The target was a DUF6916 domain-containing protein from Acaryochloris.

Target sequence: MRLAELTQSQFSDYLGDAFRIEGELEACLNLQLIEATHLSSGRHTKSNGQRPEPFALVFQGPQTSPLDQATYQLQHEHLGELPVFLVPIDQDEEGVYYEAIFN

Starting binder, a minibinder of 74 residues: MKSFDENLEEMAKIIRKGLKGDPDFQLSDIPALQEKIIGPRLKAMKDTKEKKEYSRSFIEAENKIIDETLDELN

Computed backbone of the complex, before any changes:
């Protein structure tokens, strides 16, 4: 699945699912998708193709293995491998929360 | 440290050049570019709500540049 073809509705079907980060130094680390939200677009339409509307995802990860801000390759059983720039936006007793925005 | 507008201008130049002049450039290249261009500014922010606002504002502006550039290619 290409990033340009991803839509919010594809991710909303997988709310609650684990997305894996694979790295040799860190065993598979699971992030749980807890939010997928449409963002407003000022997109106007011409005769060219129309890109999907932008959206934001929120992932929850373990407090014990907080991720630095970086681009990670996330793996999902149905969506495959996706390069995702994760930005830590919050944390609490249950985890660390990361936002990813898809254009 | 670069300002929001300086980071956006740098991103805009890369996007326009890539979309207009490099048939191998893909929108899937953008996450790594975002990390490189706005990552330092985001890491310098200590307020996580400020990070979220910065990120969303930048991506919104970036999307406008992408859409305008694609429209110009038609």
């Amino acid at each position: 699945m290409r990033l340009a073809e991803l839509t919010q509705s594809q991710f909303s079907d997988y709310l609650g699912d684990a997305f894996r980060i694979e790295g040799e130094l860190e065993a598979c680390l699971n992030l749980q998708l807890i939010e997928a939200t449409h963002l407003s677009s000022g997109r106007h339409t011409k005769s060219n193709g129309q890109r999907p509307e932008p959206f934001a995802l929120v992932f929850q990860g373990p407090q014990t293995s907080p991720l630095d801000q970086a681009t990670y390759q996330l793996q999902h059983e149905h969506l495959g491998e996706l390069p995702v720039f994760l930005v830590p936006i919050d944390q609490d007793e249950e985890g660390v929360y990361y936002e990813a925005i898809f254009n | 440290m670069k300002s929001f507008d300086e980071n956006l201008e740098e991103m805009a130049k890369i996007i326009r050049k890539g979309l207009k002049g490099d048939p191998d450039f893909q929108l899937s290249d953008i996450p790594a570019l975002q990390e490189k261009i706005i990552g330092p500014r985001l890491k310098a922010m200590k307020d996580t709500k400020e990070k979220k606002e910065y990120s969303r504002s930048f991506i919104e502006a970036e999307n406008k540049i992408i859409d305008e550039t694609l429209d110009e290619l038609n």

All structures and changes in binding described here were predicted by computation, and none was checked by measurement.

In round 1, the binder with L42→I, I59→T, E62→A and D71→L was predicted to bind far less well than its parent sequence, the starting design. In the parent, L42 lay against the target's Q69 and F85, I59 rested on target I101, and E62 hydrogen-bonded to target N103. D71 was peripheral. Alanine could not supply that hydrogen bond, and threonine offered less nonpolar surface, but the variant could not be placed reliably on the target and no single mutation could be blamed.

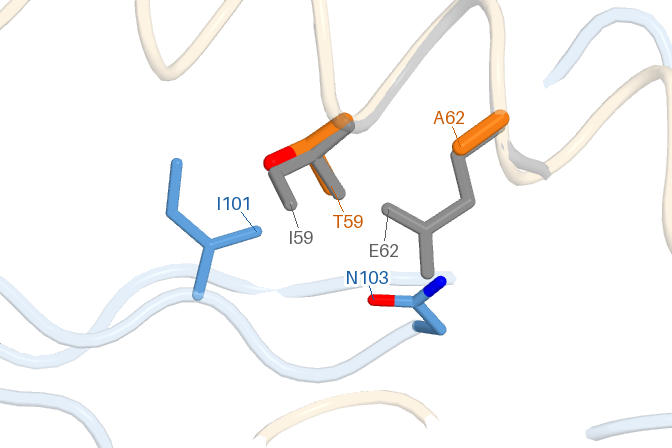
I59→T and E62→A near target I101 and N103, with the variant laid onto the parent's pose, old side chains in gray, new ones in orange and target residues in blue. In every panel, a dashed line is a polar contact in that particular model; some don't hold up in repeat predictions, and the text doesn't count them.

Applied to the parent sequence in round 2, L42→I, K52→E, D67→Y and D71→Q strongly disfavored predicted binding. Binder K52 had lain against the target's I89 and E99, and binder D67 had formed salt bridges with its R43 and R51. The mutations put a negative charge near E99 and removed the one facing the arginines. Either could have hurt, although the new geometry was too uncertain to tell.

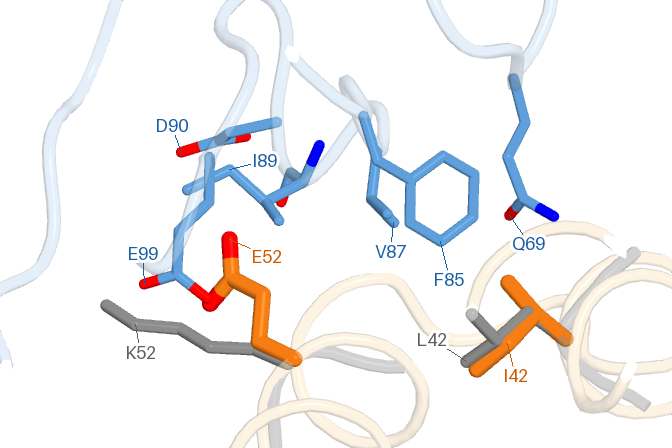
K52→E and L42→I laid onto the parent's pose, with target Q69, F85, I89 and E99.

Following Q34→I, K51→V, D67→Q and L70→A in round 3, the complex showed greatly impaired binding in the model. Binder Q34 had rested on target F85, while K51 and L70 only grazed the target. Glutamine at 67 again removed the charge that paired with the target's arginines. With no dependable structure, the contributions could not be separated.

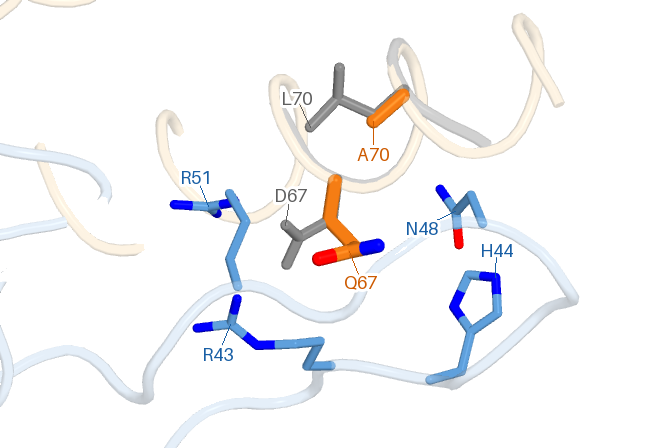
D67→Q and L70→A laid onto the parent's pose, with target R43, H44, N48 and R51.

In round 4, incorporating E35→Y, R56→L, E62→M and I66→F was expected to reduce affinity sharply. Binder E35 had hydrogen-bonded to target T71 and touched A70 and F85. Binder R56 had paired with target E99 while lying across L39 and I101, and binder I66 had leaned on target R51. Along with E62→M, the set traded several polar interactions for hydrophobic bulk, and no clear binding arrangement emerged.

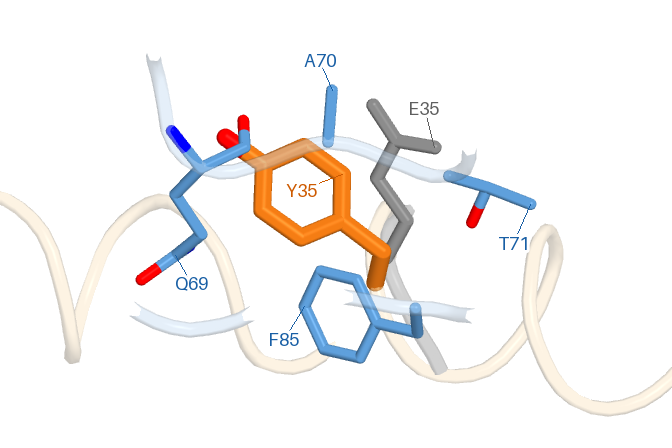
E35→Y laid onto the parent's pose, with target Q69, A70, T71 and F85.

As far as predicted binding went, round 5's K52→F was detrimental. Lysine has a flexible hydrocarbon stem, suited to the target's I89, and a positive tip, suited to its E99. Phenylalanine offered only a rigid nonpolar ring. Its placement was uncertain, but this single mutation suggested that hydrophobicity alone did not satisfy the site.

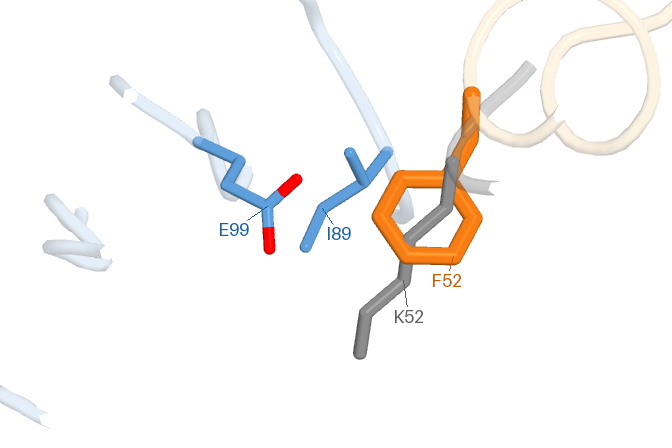
K52→F beside target I89 and E99.

Round 6 tested E62→D, and the computed verdict was an impaired binder. Aspartate kept the charge but was shorter by a methylene group. The hydrogen bond from binder position 62 to target N103 may therefore have needed glutamate's reach, though the variant's contacts could not be established.

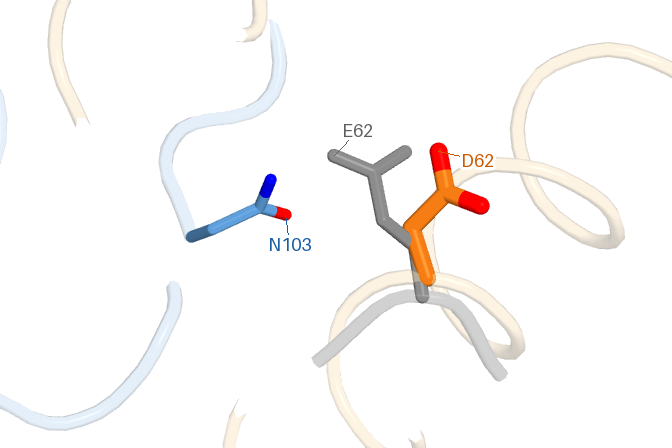
E62→D beside target N103.

In round 7, the binder with T48→Y was predicted to fall far short of the parent sequence. The small threonine in the binder's third helix had sat against target I89 and hydrogen-bonded to its backbone. A residue so close to the target's main chain probably had little room for an aromatic ring, although no trustworthy model was available to show a clash.

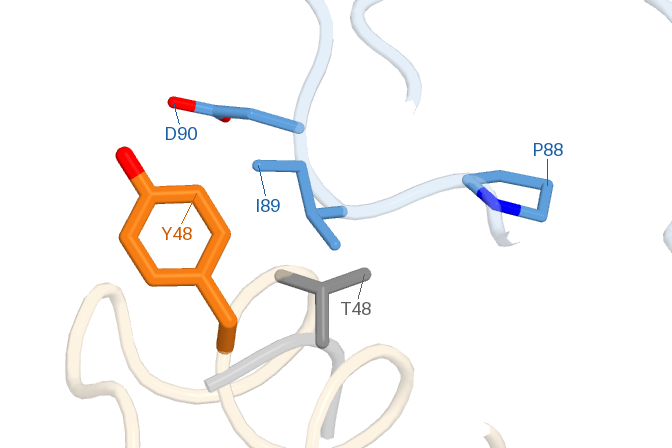
T48→Y laid onto the parent's pose, with target P88, I89 and D90.

Applied to the parent sequence in round 8, Q34→T disfavored computed binding. Glutamine had extended from the binder's second helix to target F85. Threonine is shorter, branches close to the backbone and is less suited to a helix, so it may have covered that ring less well. The variant's position on the target remained unresolved.

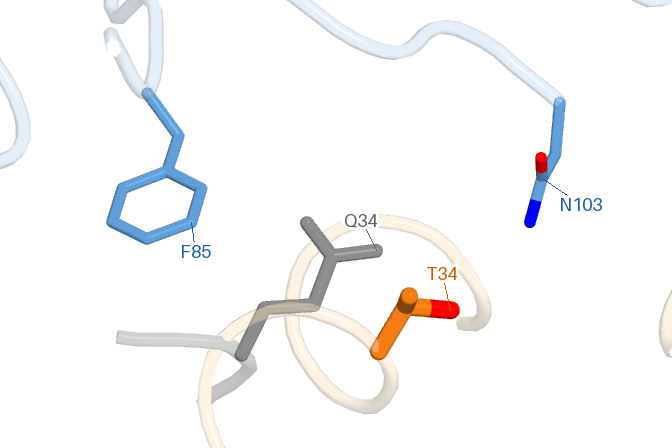
Q34→T with target F85 and N103.

Following Q34→E, N63→L, I66→G and N74→D in round 9, the modelled complex showed impaired binding. Binder N63 had hydrogen-bonded to the target's R51 and N103, which a leucine side chain cannot do. Glycine at 66 removed the side chain lying against target R51 and could also have loosened the helix. Terminal N74 had made little contact. No reliable structure distinguished these possibilities from the effect of a new charge at 34.

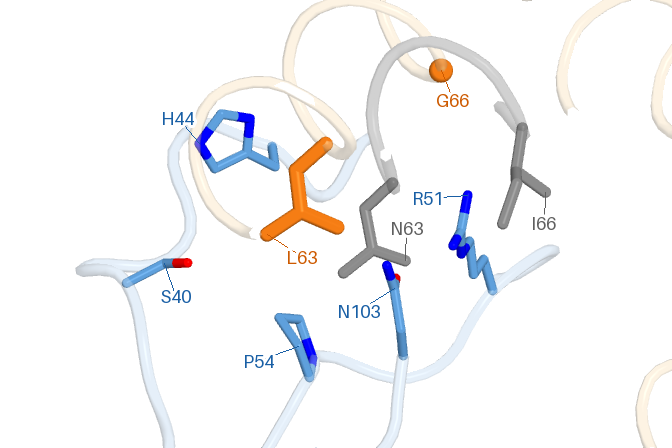
N63→L and I66→G with target R51, P54 and N103.

In round 10, incorporating T48→V was predicted to boost affinity. Valine has nearly the shape of threonine, with a methyl group in place of the hydroxyl. It gave up the hydrogen bond to the backbone of target I89 but stayed against that residue. Elsewhere, binder P31 met target P83, and binder N63 met target P54 while losing its hydrogen bond to N103. Together with the tyrosine result, this suggested that position 48 favored a compact nonpolar group. The variant became the parent sequence.

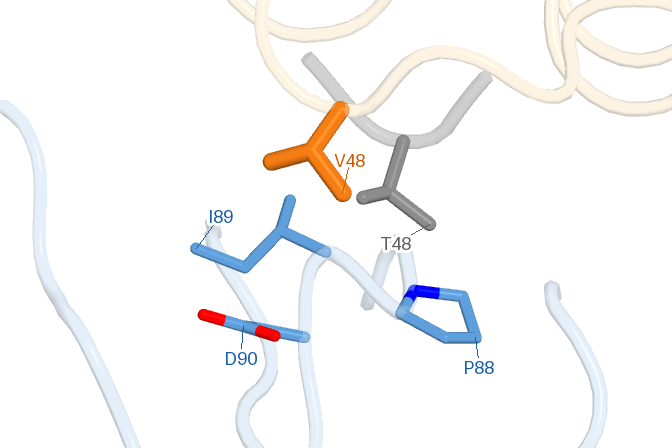
T48→V with target P88, I89 and D90.

As far as modelled binding went, round 11's L70→F was roughly neutral. Leucine, near the binder's C-terminus, had only brushed the target's N48 and R51. Phenylalanine made fuller contact with R51, as aromatic rings often do with arginine, but an added contact at this edge apparently counted for little. The parent kept L70.

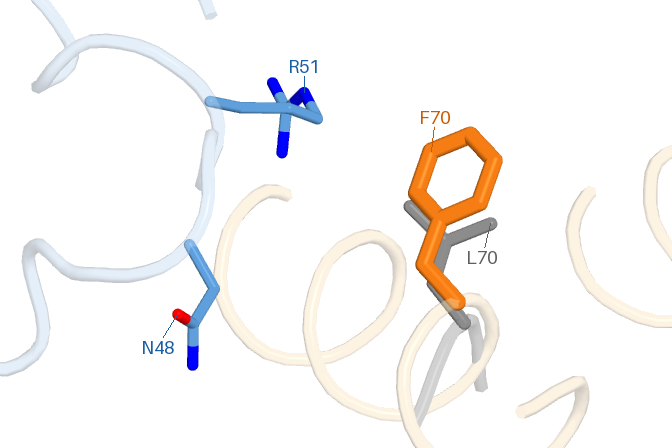
L70→F with target N48 and R51.

Round 12 tested E35→G, and the predicted verdict was an about equivalent binder. Glutamate's contacts with the target's A70, F85 and T71 gave way to a hydrogen bond from the glycine backbone to T71. Binder I38, L42 and V48 gained contact with target F85, Q69 and P88, respectively, while binder K43, K51 and N63 lost contact with target Q69, P88 and P54. These shifts may have balanced out, so a well-connected side chain proved dispensable in the model. The mutation was not carried forward.

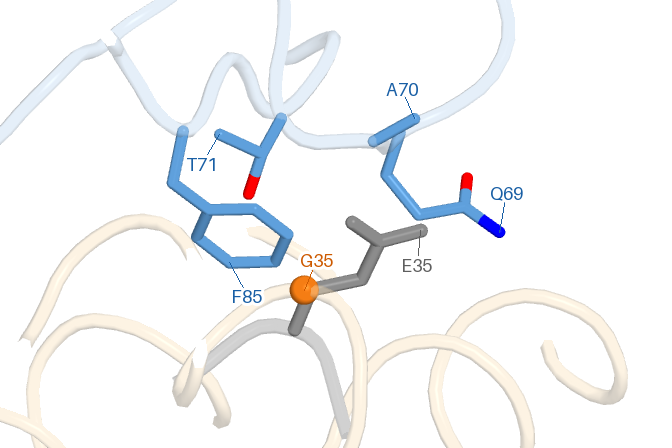
E35→G with target Q69, A70, T71 and F85.

In round 13, the binder with K43→E, K51→R, D67→N and D71→E was computed to underperform the parent sequence. In that parent, K43 touched target Q69, K51 hydrogen-bonded to the backbone of target P88, D67 formed salt bridges with target K46 and R51, and D71 hydrogen-bonded to target S47. Neutralizing 67 and reversing the charge at 43 were both plausible costs, but the predicted arrangement was too doubtful to assign the loss.

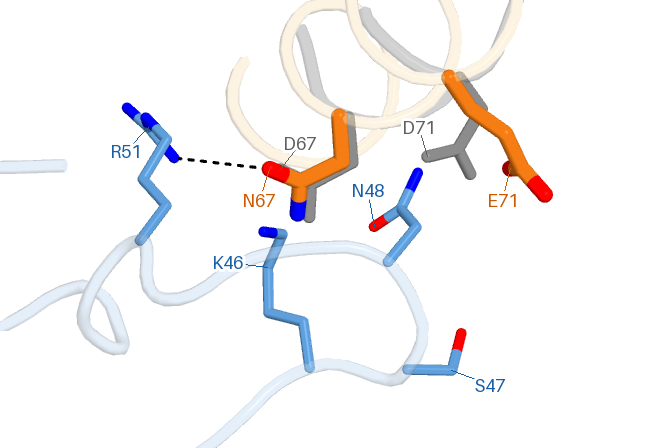
D67→N and D71→E with target K46, S47, N48 and R51.

Applied to the parent sequence in round 14, R56→H favored predicted binding. Arginine had touched target L39 and formed a salt bridge with E99. Histidine kept the L39 contact and lay against E99, forming a hydrogen bond to it, while binder I59 gained contact with target F102. The compact ring may have let the helix settle more snugly while still giving E99 a polar partner. The new parent sequence carried V48 and H56.

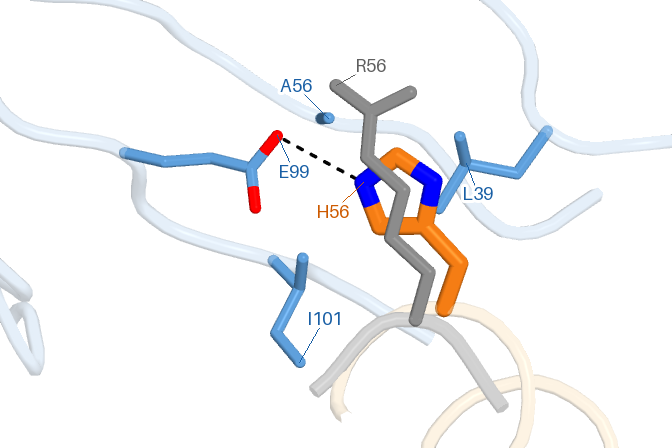
R56→H with target L39, A56, E99 and I101.

Following G39→A in round 15, the complex showed severely impaired predicted binding. The backbone of binder G39 had hydrogen-bonded to target Q69. Alanine usually stabilizes a helix, so the likelier explanation was that even a methyl group obstructed this close approach. That remained an inference, since the variant had no well-defined position on the target.

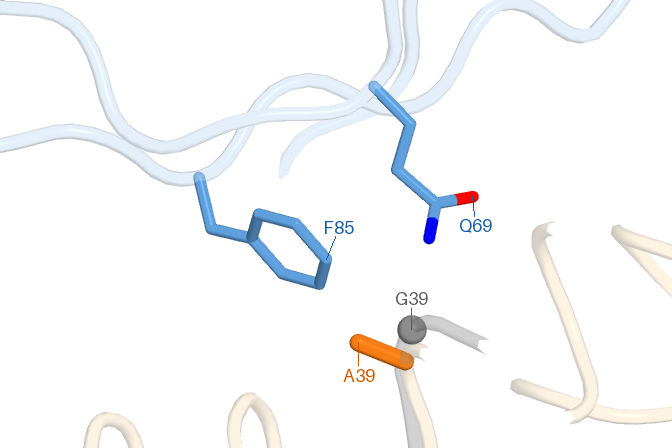
G39→A with target Q69 and F85.

In round 16, incorporating V48→T, H56→R, I59→V and D67→N was expected to reduce affinity. The reversions at 48 and 56 restored the hydrogen bond to target I89 and the salt bridge to target E99, but undid mutations that had each helped alone. Where binder I59 had touched the target's P54, I101, F102 and N103, valine reached only I101. N67 lost the salt bridges to target K46 and R51, although binder D71 now paired with R51. The cost of valine or asparagine alone could not be read from this mixture.

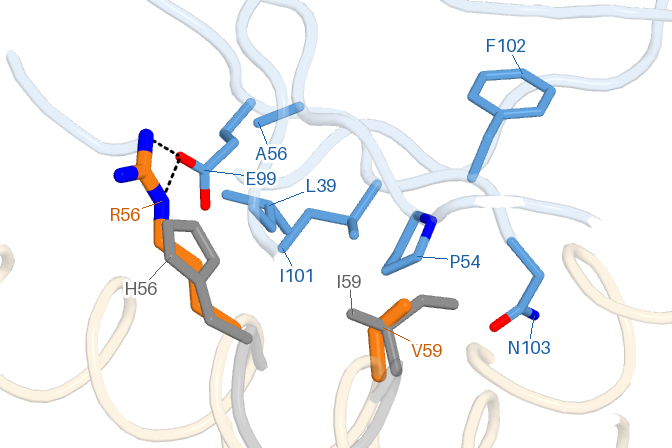
H56→R and I59→V with target L39, P54, E99, I101, F102 and N103.

As far as computed binding went, round 17's I59→F was highly detrimental. Despite being larger, phenylalanine touched only target I101, losing isoleucine's contacts with P54, F102 and N103. Binder S55 also lost its hydrogen bond to target E99. The ring probably fitted poorly and held this part of the helix away from the target.

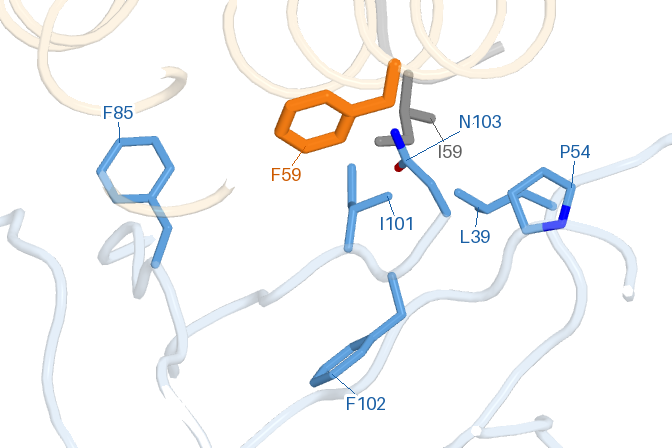
I59→F with target P54, I101, F102 and N103.

Round 18 tested Q34→Y, S55→L, I59→V and E60→L, and the predicted verdict was an improved binder. Y34 kept the contact with target F85 and extended to I101. L55 exchanged serine's hydrogen bond to target E99 for contacts with V87, E99 and I101. L60 gave up a salt bridge with target R43 to lie against L39 and S40. V59 touched target P54, I101 and N103, and its backbone hydrogen-bonded to N103. Binder K52 gained contact with target I89 and a salt bridge to E99, while binder S28 and V48 lost contact with target L3 and I89, respectively.

Broader coverage of the target's nonpolar strand surface plausibly explained the gain, but no mutation was isolated. I59→V had also appeared in the weaker variant of round 16, so its value may have depended on its neighbors. All four mutations were carried forward.

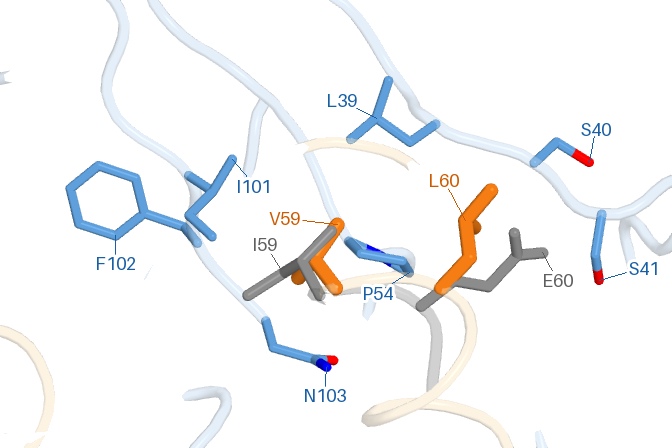
I59→V and E60→L with target L39, S40, P54, I101 and N103.

This was the best design overall. It differed from the start by Q34→Y, T48→V, S55→L, R56→H, I59→V and E60→L, and it was predicted to bind far better, with a confidently modelled interface.

Final binder sequence: MKSFDENLEEMAKIIRKGLKGDPDFQLSDIPALYEKIIGPRLKAMKDVKEKKEYLHSFVLAENKIIDETLDELN

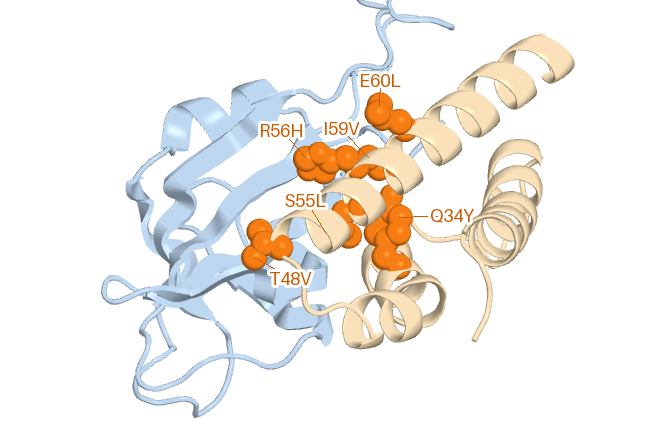
The whole final complex, with the target in pale blue, the binder in pale orange and the side chains that differ from the start as orange spheres.

Taken together, the predictions favored a binder whose second and third helices covered the target's F85, V87, I101 and L39 with closely fitted, largely nonpolar side chains. Binder Y34, L55, V59 and L60 did this, though they were supported only as a set, and L42 added to the cover on F85. At the target's N-terminus, binder I15, F25, L27 and I30 gathered around L3, a patch that no mutation tested.

Where space appeared tight, the predictions favored small residues: glycine at binder position 39, valine at 48, and isoleucine or valine at 59. Around target E99 they favored lysine at 52 and histidine at 56, and toward target N103, glutamate at 62. Binder N63 and D67 supplied polar partners for target R51, and every variant that replaced either was predicted to be weaker, though always with other mutations present. Positions 35 and 70 were more forgiving, accepting glycine and phenylalanine, respectively. The changes the predictions most clearly warned against were aromatic rings at 48, 52 or 59, shortening to threonine at 34 or aspartate at 62, and even a methyl group at 39.